Mutating a nanobody against an NlpE-like protein from Roseateles

The target is the NlpE-like protein, possibly a single domain of it: MRRPLLLNWALALCYSCSLLACAQAPGALAALPQIQSITLERDCFGCSRGSRLQLQSDGLLTLTLSGKARHGTVDQVSQGRLAAGDFERLCRLLQEQGFFALPERIADADLQDGAWTLITVSGPNLDKQVFRRSEQAPAALQKIEAALDELQAKLPAQPR

The starting nanobody, numbered sequentially rather than by an antibody scheme: QVQLVESGGGLVQAGGSLKVSCAASGRTSSRYRFAWFRQAPGKEREFVSGIIWPDVIYYADSVKGRFTISRDNTKNTVSLQMDSLKPEDTAVYYCAAVKNNPLNIERLEKMDYWGQGTQVTVSS

Predicted starting complex, target first:
Amino acid sequence: MRRPLLLNWALALCYSCSLLACAQAPGALAALPQIQSITLERDCFGCSRGSRLQLQSDGLLTLTLSGKARHGTVDQVSQGRLAAGDFERLCRLLQEQGFFALPERIADADLQDGAWTLITVSGPNLDKQVFRRSEQAPAALQKIEAALDELQAKLPAQPR
Amino acid sequence: QVQLVESGGGLVQAGGSLKVSCAASGRTSSRYRFAWFRQAPGKEREFVSGIIWPDVIYYADSVKGRFTISRDNTKNTVSLQMDSLKPEDTAVYYCAAVKNNPLNIERLEKMDYWGQGTQVTVSS
């Protein structure tokens, strides 16, 4: 084929595949390390349960609610599947929000017993955590946490 | 994969102080969460203290204000400073570790690794 337009389309499709593939695409997103797991953990001293939401690159979504004896609560686990493309969109969101440049610890000095979050992003050559115990989250974390909350809400409601 | 070795146990008089330490070796990382448990003769093993992050520390009510847990990632050690010791603190003290499990580190059934224990005896 002599037309440079078809060559341009082939290059565009190659770039599009690179942008859609979270862990394996070459190009600008290939500078992003392969992501296999994204985990959001939350707890507070007065909370009846701690929570752990784990997303895996194979599409598994797991919510673990850890019971606490002092509150009379038991563990609960629910699992589901991510919709096609949800994991890759979340990986792109992490990159767009500059997650990997955030400090590992964001804490208010005066917030001793406050609620906290821990976001862990892991892969074969990647191991990044961001801990937060602050009244205000950075805008990047607000957007990332909101996206994770939307995915968690797709799981079946948990018994009391 | 991870080995935990406690040290620093011994005999001390009531009102005294003692420091126990837990050395972690093998395939360790900053991602491990550590806890101290203890078991008195004829009793079930009970939670004493745990550490998730330098700023996220838990104590059992019976030891709060008297015991201080700390972690040194450069030496891969977790320590428990025990002050104002009482005869009821007499027990074998165990170090335990967990990776990638639920948050609540006071649950002994959630621990992946255990040390051999170190005896602490508090005389009247």

All structures and effects described here are computed predictions, not experimental measurements.

1. Introduce aspartate 55 to glutamate, tyrosine 58 to asparagine and proline 102 to arginine, and what you get is a large decline in predicted binding. In the template, our best design so far, Asp55 of CDR2 forms a salt bridge with target Arg105 and a backbone hydrogen bond to target Arg133. Glutamate keeps the charge but may reach too far. The mutant has no reliable pose, so we cannot tell which mutation is responsible.

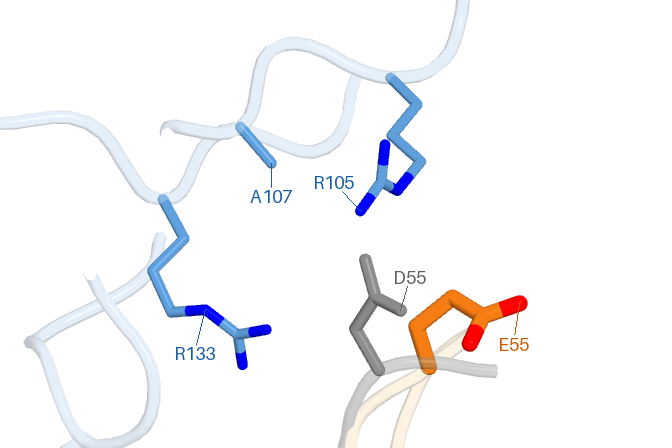
Aspartate 55 to glutamate, laid onto the template's pose near target Arg105 and Arg133, with the old side chain gray, the new one orange and target residues blue. The close-ups each come from a single predicted structure, whose polar contacts are dashed; the text counts only contacts that most of the models share.

2. Swapping in aspartate 55 to tryptophan, asparagine 100 to aspartate and leucine 103 to alanine leaves a much weaker predicted binder, with no dependable pose. The template's Leu103, in CDR3, lies against target Glu41, Asp43, Gly50, Ser51 and Trp116. Alanine is probably too small to cover that strand surface, and tryptophan cannot form the salt bridge from position 55. Either loss could matter.

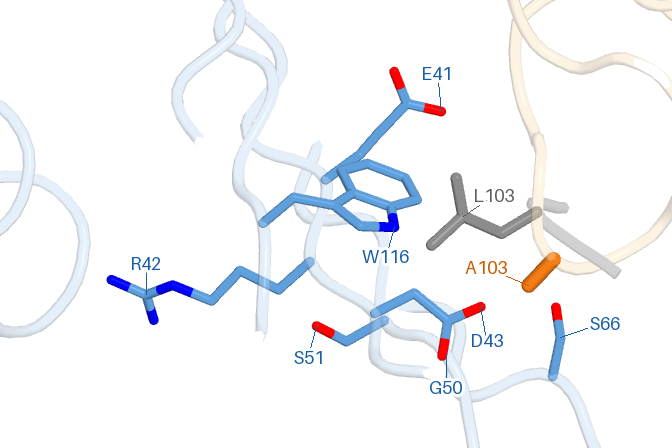
Leucine 103 to alanine, with target Glu41, Asp43, Gly50, Ser51 and Trp116.

3. The mutant with asparagine 100 to serine, leucine 103 to methionine and asparagine 104 to aspartate is predicted to associate less readily than the template. Binder positions 100 and 104 only graze target Arg52 and Ser66, before and after. Met103 keeps the contacts with target Asp43, Gly50 and Ser51 but loses Glu41 and Trp116. Its unbranched chain may fit this surface less snugly than leucine.

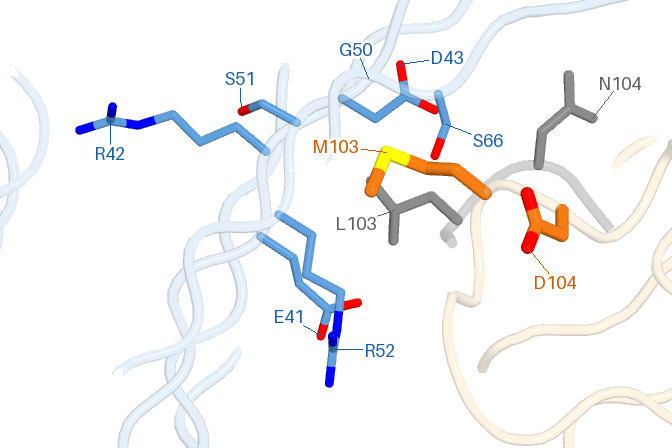
Leucine 103 to methionine and asparagine 104 to aspartate, with target Asp43, Gly50, Ser51 and Ser66.

4. Following tyrosine 58 to alanine, the complex shows impaired binding in the prediction, and its pose becomes uncertain. As a single mutation, this shows that the binder's Tyr58 matters, although it only brushes target Asp43 and Trp116. Such light contact hardly explains the loss. The ring may also help support CDR2.

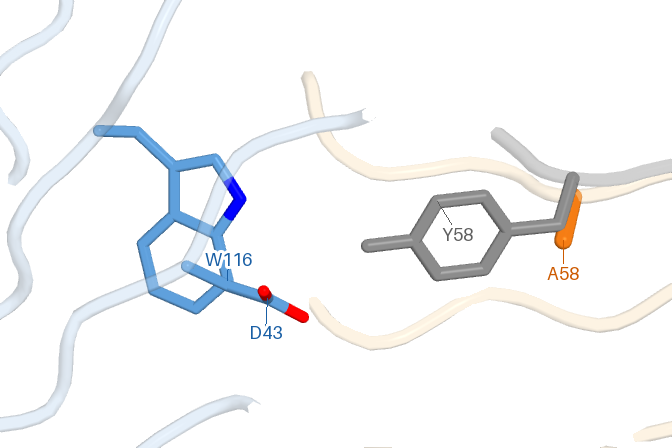
Tyrosine 58 to alanine, with target Asp43 and Trp116.

5. Introduce isoleucine 52 to threonine, tyrosine 58 to isoleucine and glutamate 106 to aspartate, and predicted binding falls steeply, leaving no trustworthy pose. The template's Ile52 just reaches target Trp116, and its Glu106 pairs with target Arg70. Shortening the acid could disturb that pair, but the mutant also lacks Tyr58, whose removal has already proved costly in the model.

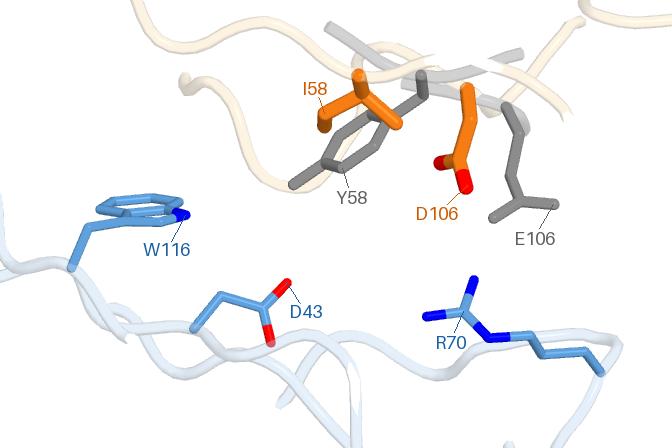
Tyrosine 58 to isoleucine and glutamate 106 to aspartate, with target Asp43, Arg70 and Trp116.

6. Swapping in arginine 33 to methionine, isoleucine 52 to histidine and leucine 103 to valine gives a far weaker binder in the model, with no settled pose. The template's Arg33 and Ile52 lie at the fringes of target Leu118 and Trp116, respectively. Valine is hydrophobic but shorter than leucine, so it may not span the patch under position 103. The three effects cannot be separated.

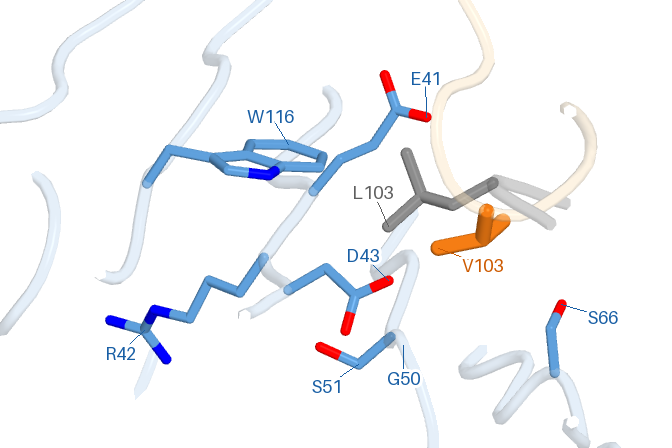
Leucine 103 to valine, with target Glu41, Asp43, Gly50, Ser51 and Trp116.

7. With tyrosine 58 to phenylalanine and asparagine 100 to aspartate, the nanobody is expected to associate less readily, and its placement is uncertain. Phenylalanine keeps the ring but lacks the hydroxyl, hinting that this polar tip is useful near target Asp43. The new charge at binder position 100, close to target Arg52, prevents a clean comparison.

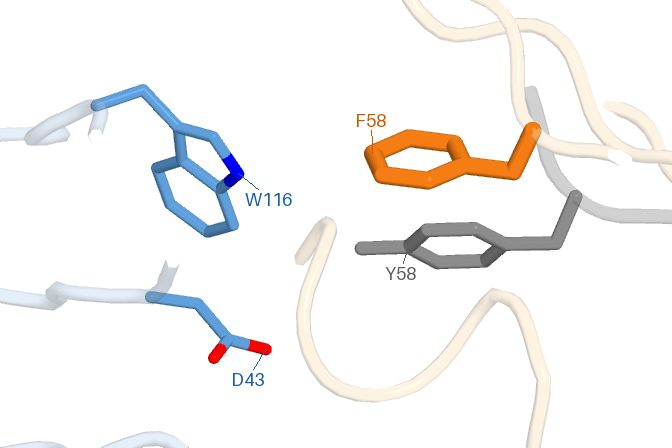
Tyrosine 58 to phenylalanine, with target Asp43 and Trp116.

8. Following tryptophan 53 to threonine, the complex shows improved predicted binding. The binder's Trp53 rests on target Leu118 and Phe131, whereas Thr53 touches only Leu118. Binder Asp55 now packs against Phe131, and the bridge from binder Glu106 to target Arg70 disappears. The smaller side chain may let CDR2 settle better against the strands. This mutant becomes the template.

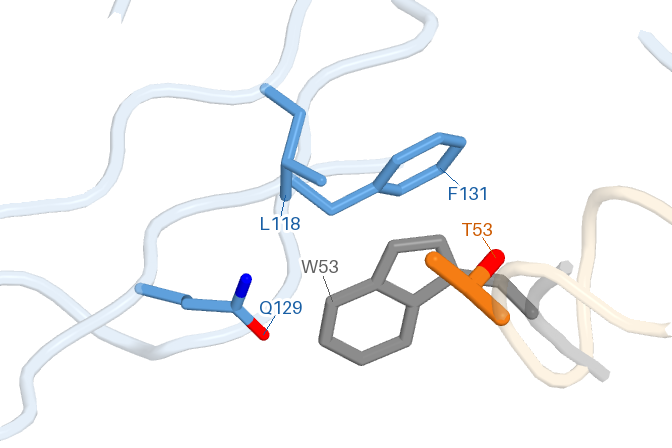
Tryptophan 53 to threonine, with target Leu118, Gln129 and Phe131.

9. Introduce serine 29 to asparagine, arginine 33 to proline and leucine 103 to isoleucine, and the result is a large predicted decline, with no reliable pose. In the new template, Arg33 of CDR1 forms a salt bridge with target Glu41. Proline removes that charge and constrains the backbone. Isoleucine branches closer to the backbone than leucine does, which may also spoil the fit on target Gly50, Ser51 and Trp116.

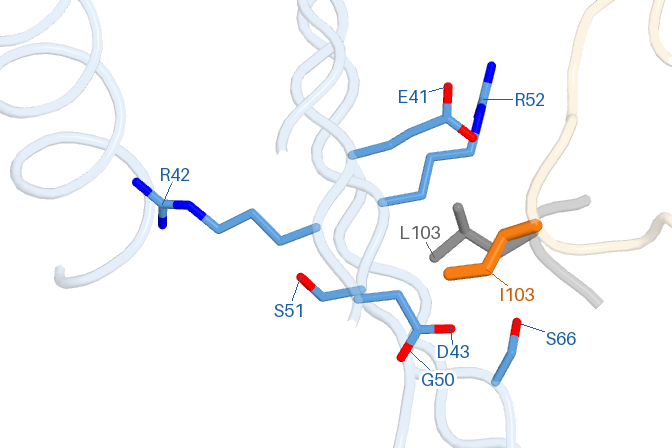
Leucine 103 to isoleucine, with target Glu41, Gly50 and Ser51.

10. Swapping in serine 29 to alanine, arginine 31 to lysine and asparagine 100 to tryptophan makes the predicted binder much weaker and leaves its pose unresolved. The template's Arg31 packs on target Thr120, hydrogen-bonds to Ser122 and forms a salt bridge with Asp127. Lysine keeps the charge but lacks arginine's flat, multi-donor head. A bulky tryptophan might also crowd the site where binder Asn100 makes a backbone hydrogen bond with target Arg52.

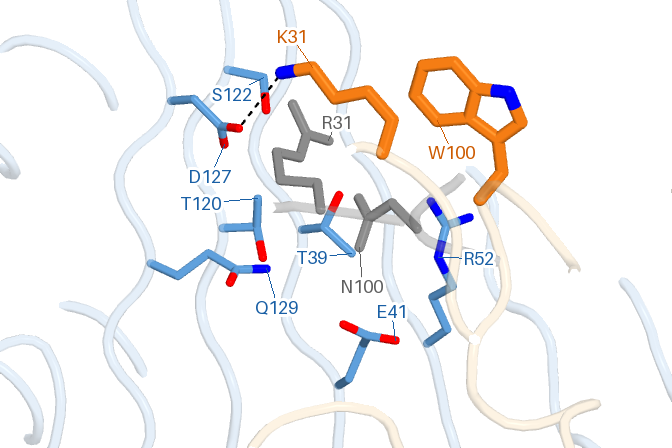
Arginine 31 to lysine and asparagine 100 to tryptophan, with target Arg52, Thr120, Ser122 and Asp127.

11. The mutant carrying serine 29 to glutamine, aspartate 55 to valine and leucine 103 to phenylalanine is modelled to associate far less readily, with no dependable pose. Valine at binder position 55 cannot pair with target Arg105, and a rigid ring at 103 may be too large for the site leucine occupies. The template's Ser29 only skims target Asp127, making it a less obvious suspect.

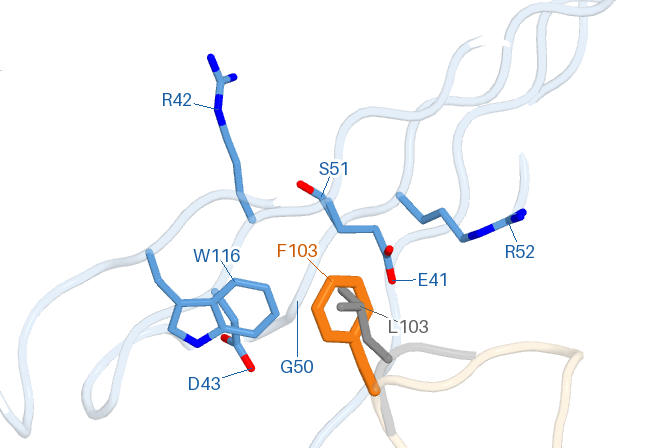
Leucine 103 to phenylalanine, with target Glu41, Gly50, Ser51 and Trp116.

12. Following threonine 28 to valine and lysine 99 to serine, predicted binding is essentially unchanged. Neither binder position makes lasting contact with the target before or after, which probably explains the tolerance. The template stays as it is.

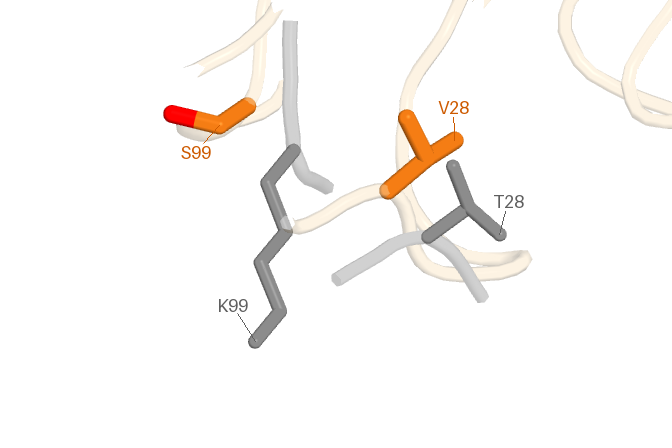
Threonine 28 to valine and lysine 99 to serine, with no target residue close enough to draw.

13. Introduce asparagine 100 to aspartate, proline 102 to valine and glutamate 106 to aspartate, and what you get is a large improvement in predicted binding. Direct contacts do not explain it. Binder Asp100 gives up the backbone hydrogen bond and only grazes target Glu41 and Arg52, while positions 102 and 106 make no steady contact.

Elsewhere, binder Asn104 gains packing on target Ser66 and a hydrogen bond to Asp75, while binder Arg107 loses its bridge to Asp75 and binder Arg31 packs less on target Asp127. CDR3 may have rearranged, but no single mutation can take the credit. All three enter the template. Notice that Asp100 and Asp106 each appeared earlier in losing combinations.

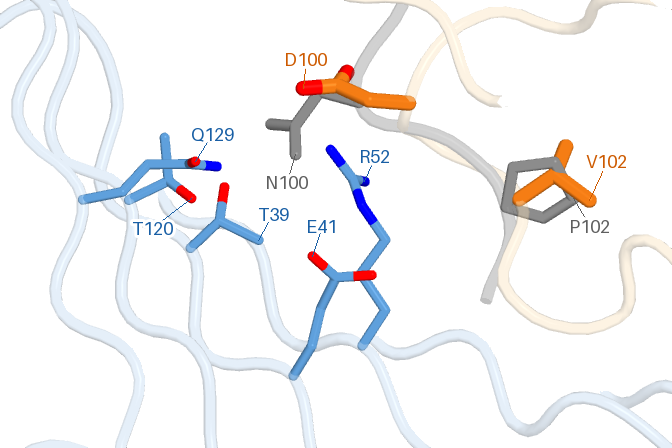
Asparagine 100 to aspartate and proline 102 to valine, with target Glu41 and Arg52.

14. Swapping in tyrosine 32 to phenylalanine and valine 56 to isoleucine yields a stronger predicted binder. Binder position 32 has no steady contact either way. Ile56 keeps valine's contacts with target Trp116 and Phe131 and adds Leu118, so its extra carbon plausibly fills this hydrophobic patch better, although it is not tested alone. Binder Tyr58 gains a hydrogen bond to target Asp43, while binder Arg31 loses one to target Gln129 and binder Leu103 comes off target Glu41. Both mutations are carried forward.

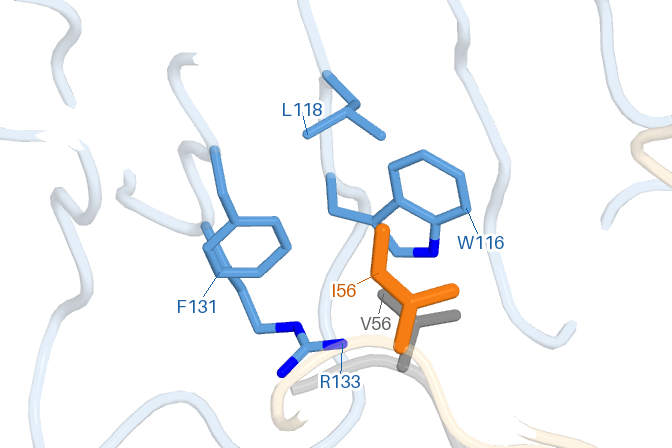
Valine 56 to isoleucine, with target Trp116, Leu118 and Phe131.

15. With tyrosine 58 to alanine and aspartate 106 to serine, the nanobody is predicted to associate far less readily than the template. Ala58 loses the hydrogen bond to target Asp43, and Ser106 loses a faint contact with target Gly67, Lys68 and Ala69. Binder Asn104 lets go of target Ser66 and Asp75, and the returning bridge from binder Arg107 to Asp75 evidently does not compensate. The loss of tyrosine probably contributes, as in mutant 4. Neither mutation is kept.

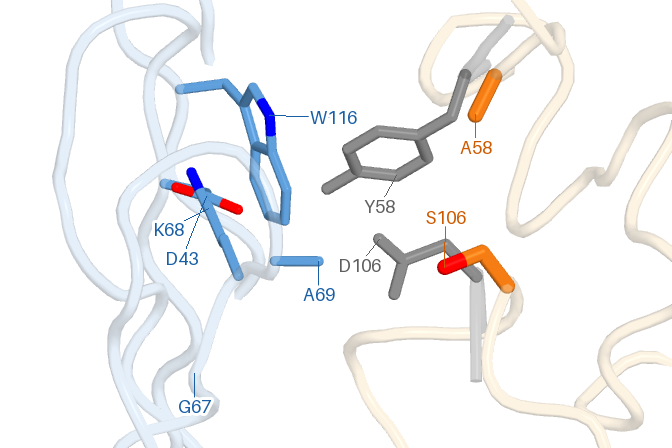
Aspartate 106 to serine and tyrosine 58 to alanine, with target Asp43, Gly67, Lys68, Ala69 and Trp116.

The best design is mutant 14, which has a confidently modelled interface and is predicted to bind far better than the start. It carries Phe32, Thr53, Ile56, Asp100, Val102 and Asp106: QVQLVESGGGLVQAGGSLKVSCAASGRTSSRFRFAWFRQAPGKEREFVSGIITPDIIYYADSVKGRFTISRDNTKNTVSLQMDSLKPEDTAVYYCAAVKDNVLNIDRLEKMDYWGQGTQVTVSS

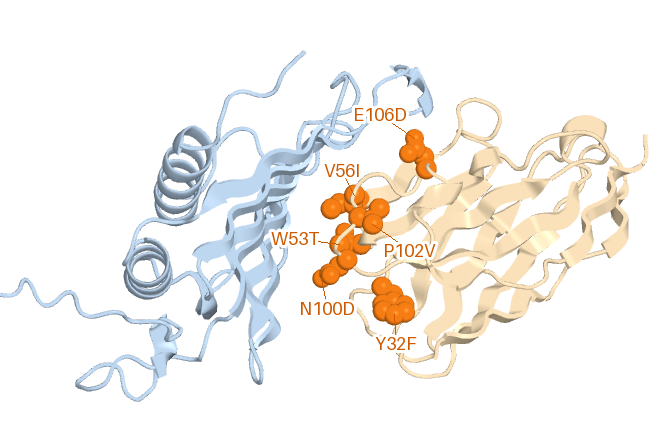
The final complex, with the target pale blue, the binder pale orange and side chains that differ from the start as orange spheres.

For this target, the predictions favor well-fitted aliphatic side chains surrounded by complementary charges. Binder Ile56 covers target Trp116, Leu118 and Phe131, and binder Leu103 lies on target Gly50, Ser51 and Trp116. At nearby binder position 53, small threonine is preferred to tryptophan.

Around this core, the binder's Arg31, Arg33 and Lys110 meet the target's Asp127, Glu41 and Asp75, respectively, and its Asp55 meets target Arg105. Binder Tyr58 supplies a hydrogen bond to target Asp43. In CDR3, Asn104 hydrogen-bonds to target Asp75 and the Gly67 backbone, while Arg107 reaches target Ala69 and the Thr73 backbone. Asp100, Val102 and Asp106 are favored as a set, apparently for indirect reasons.

The predictions argue against replacing Tyr58, Leu103 or Asp55, or the arginines at 31 and 33. Every mutant that does so fares worse, even with a chemically similar residue, though only Tyr58 is tested on its own.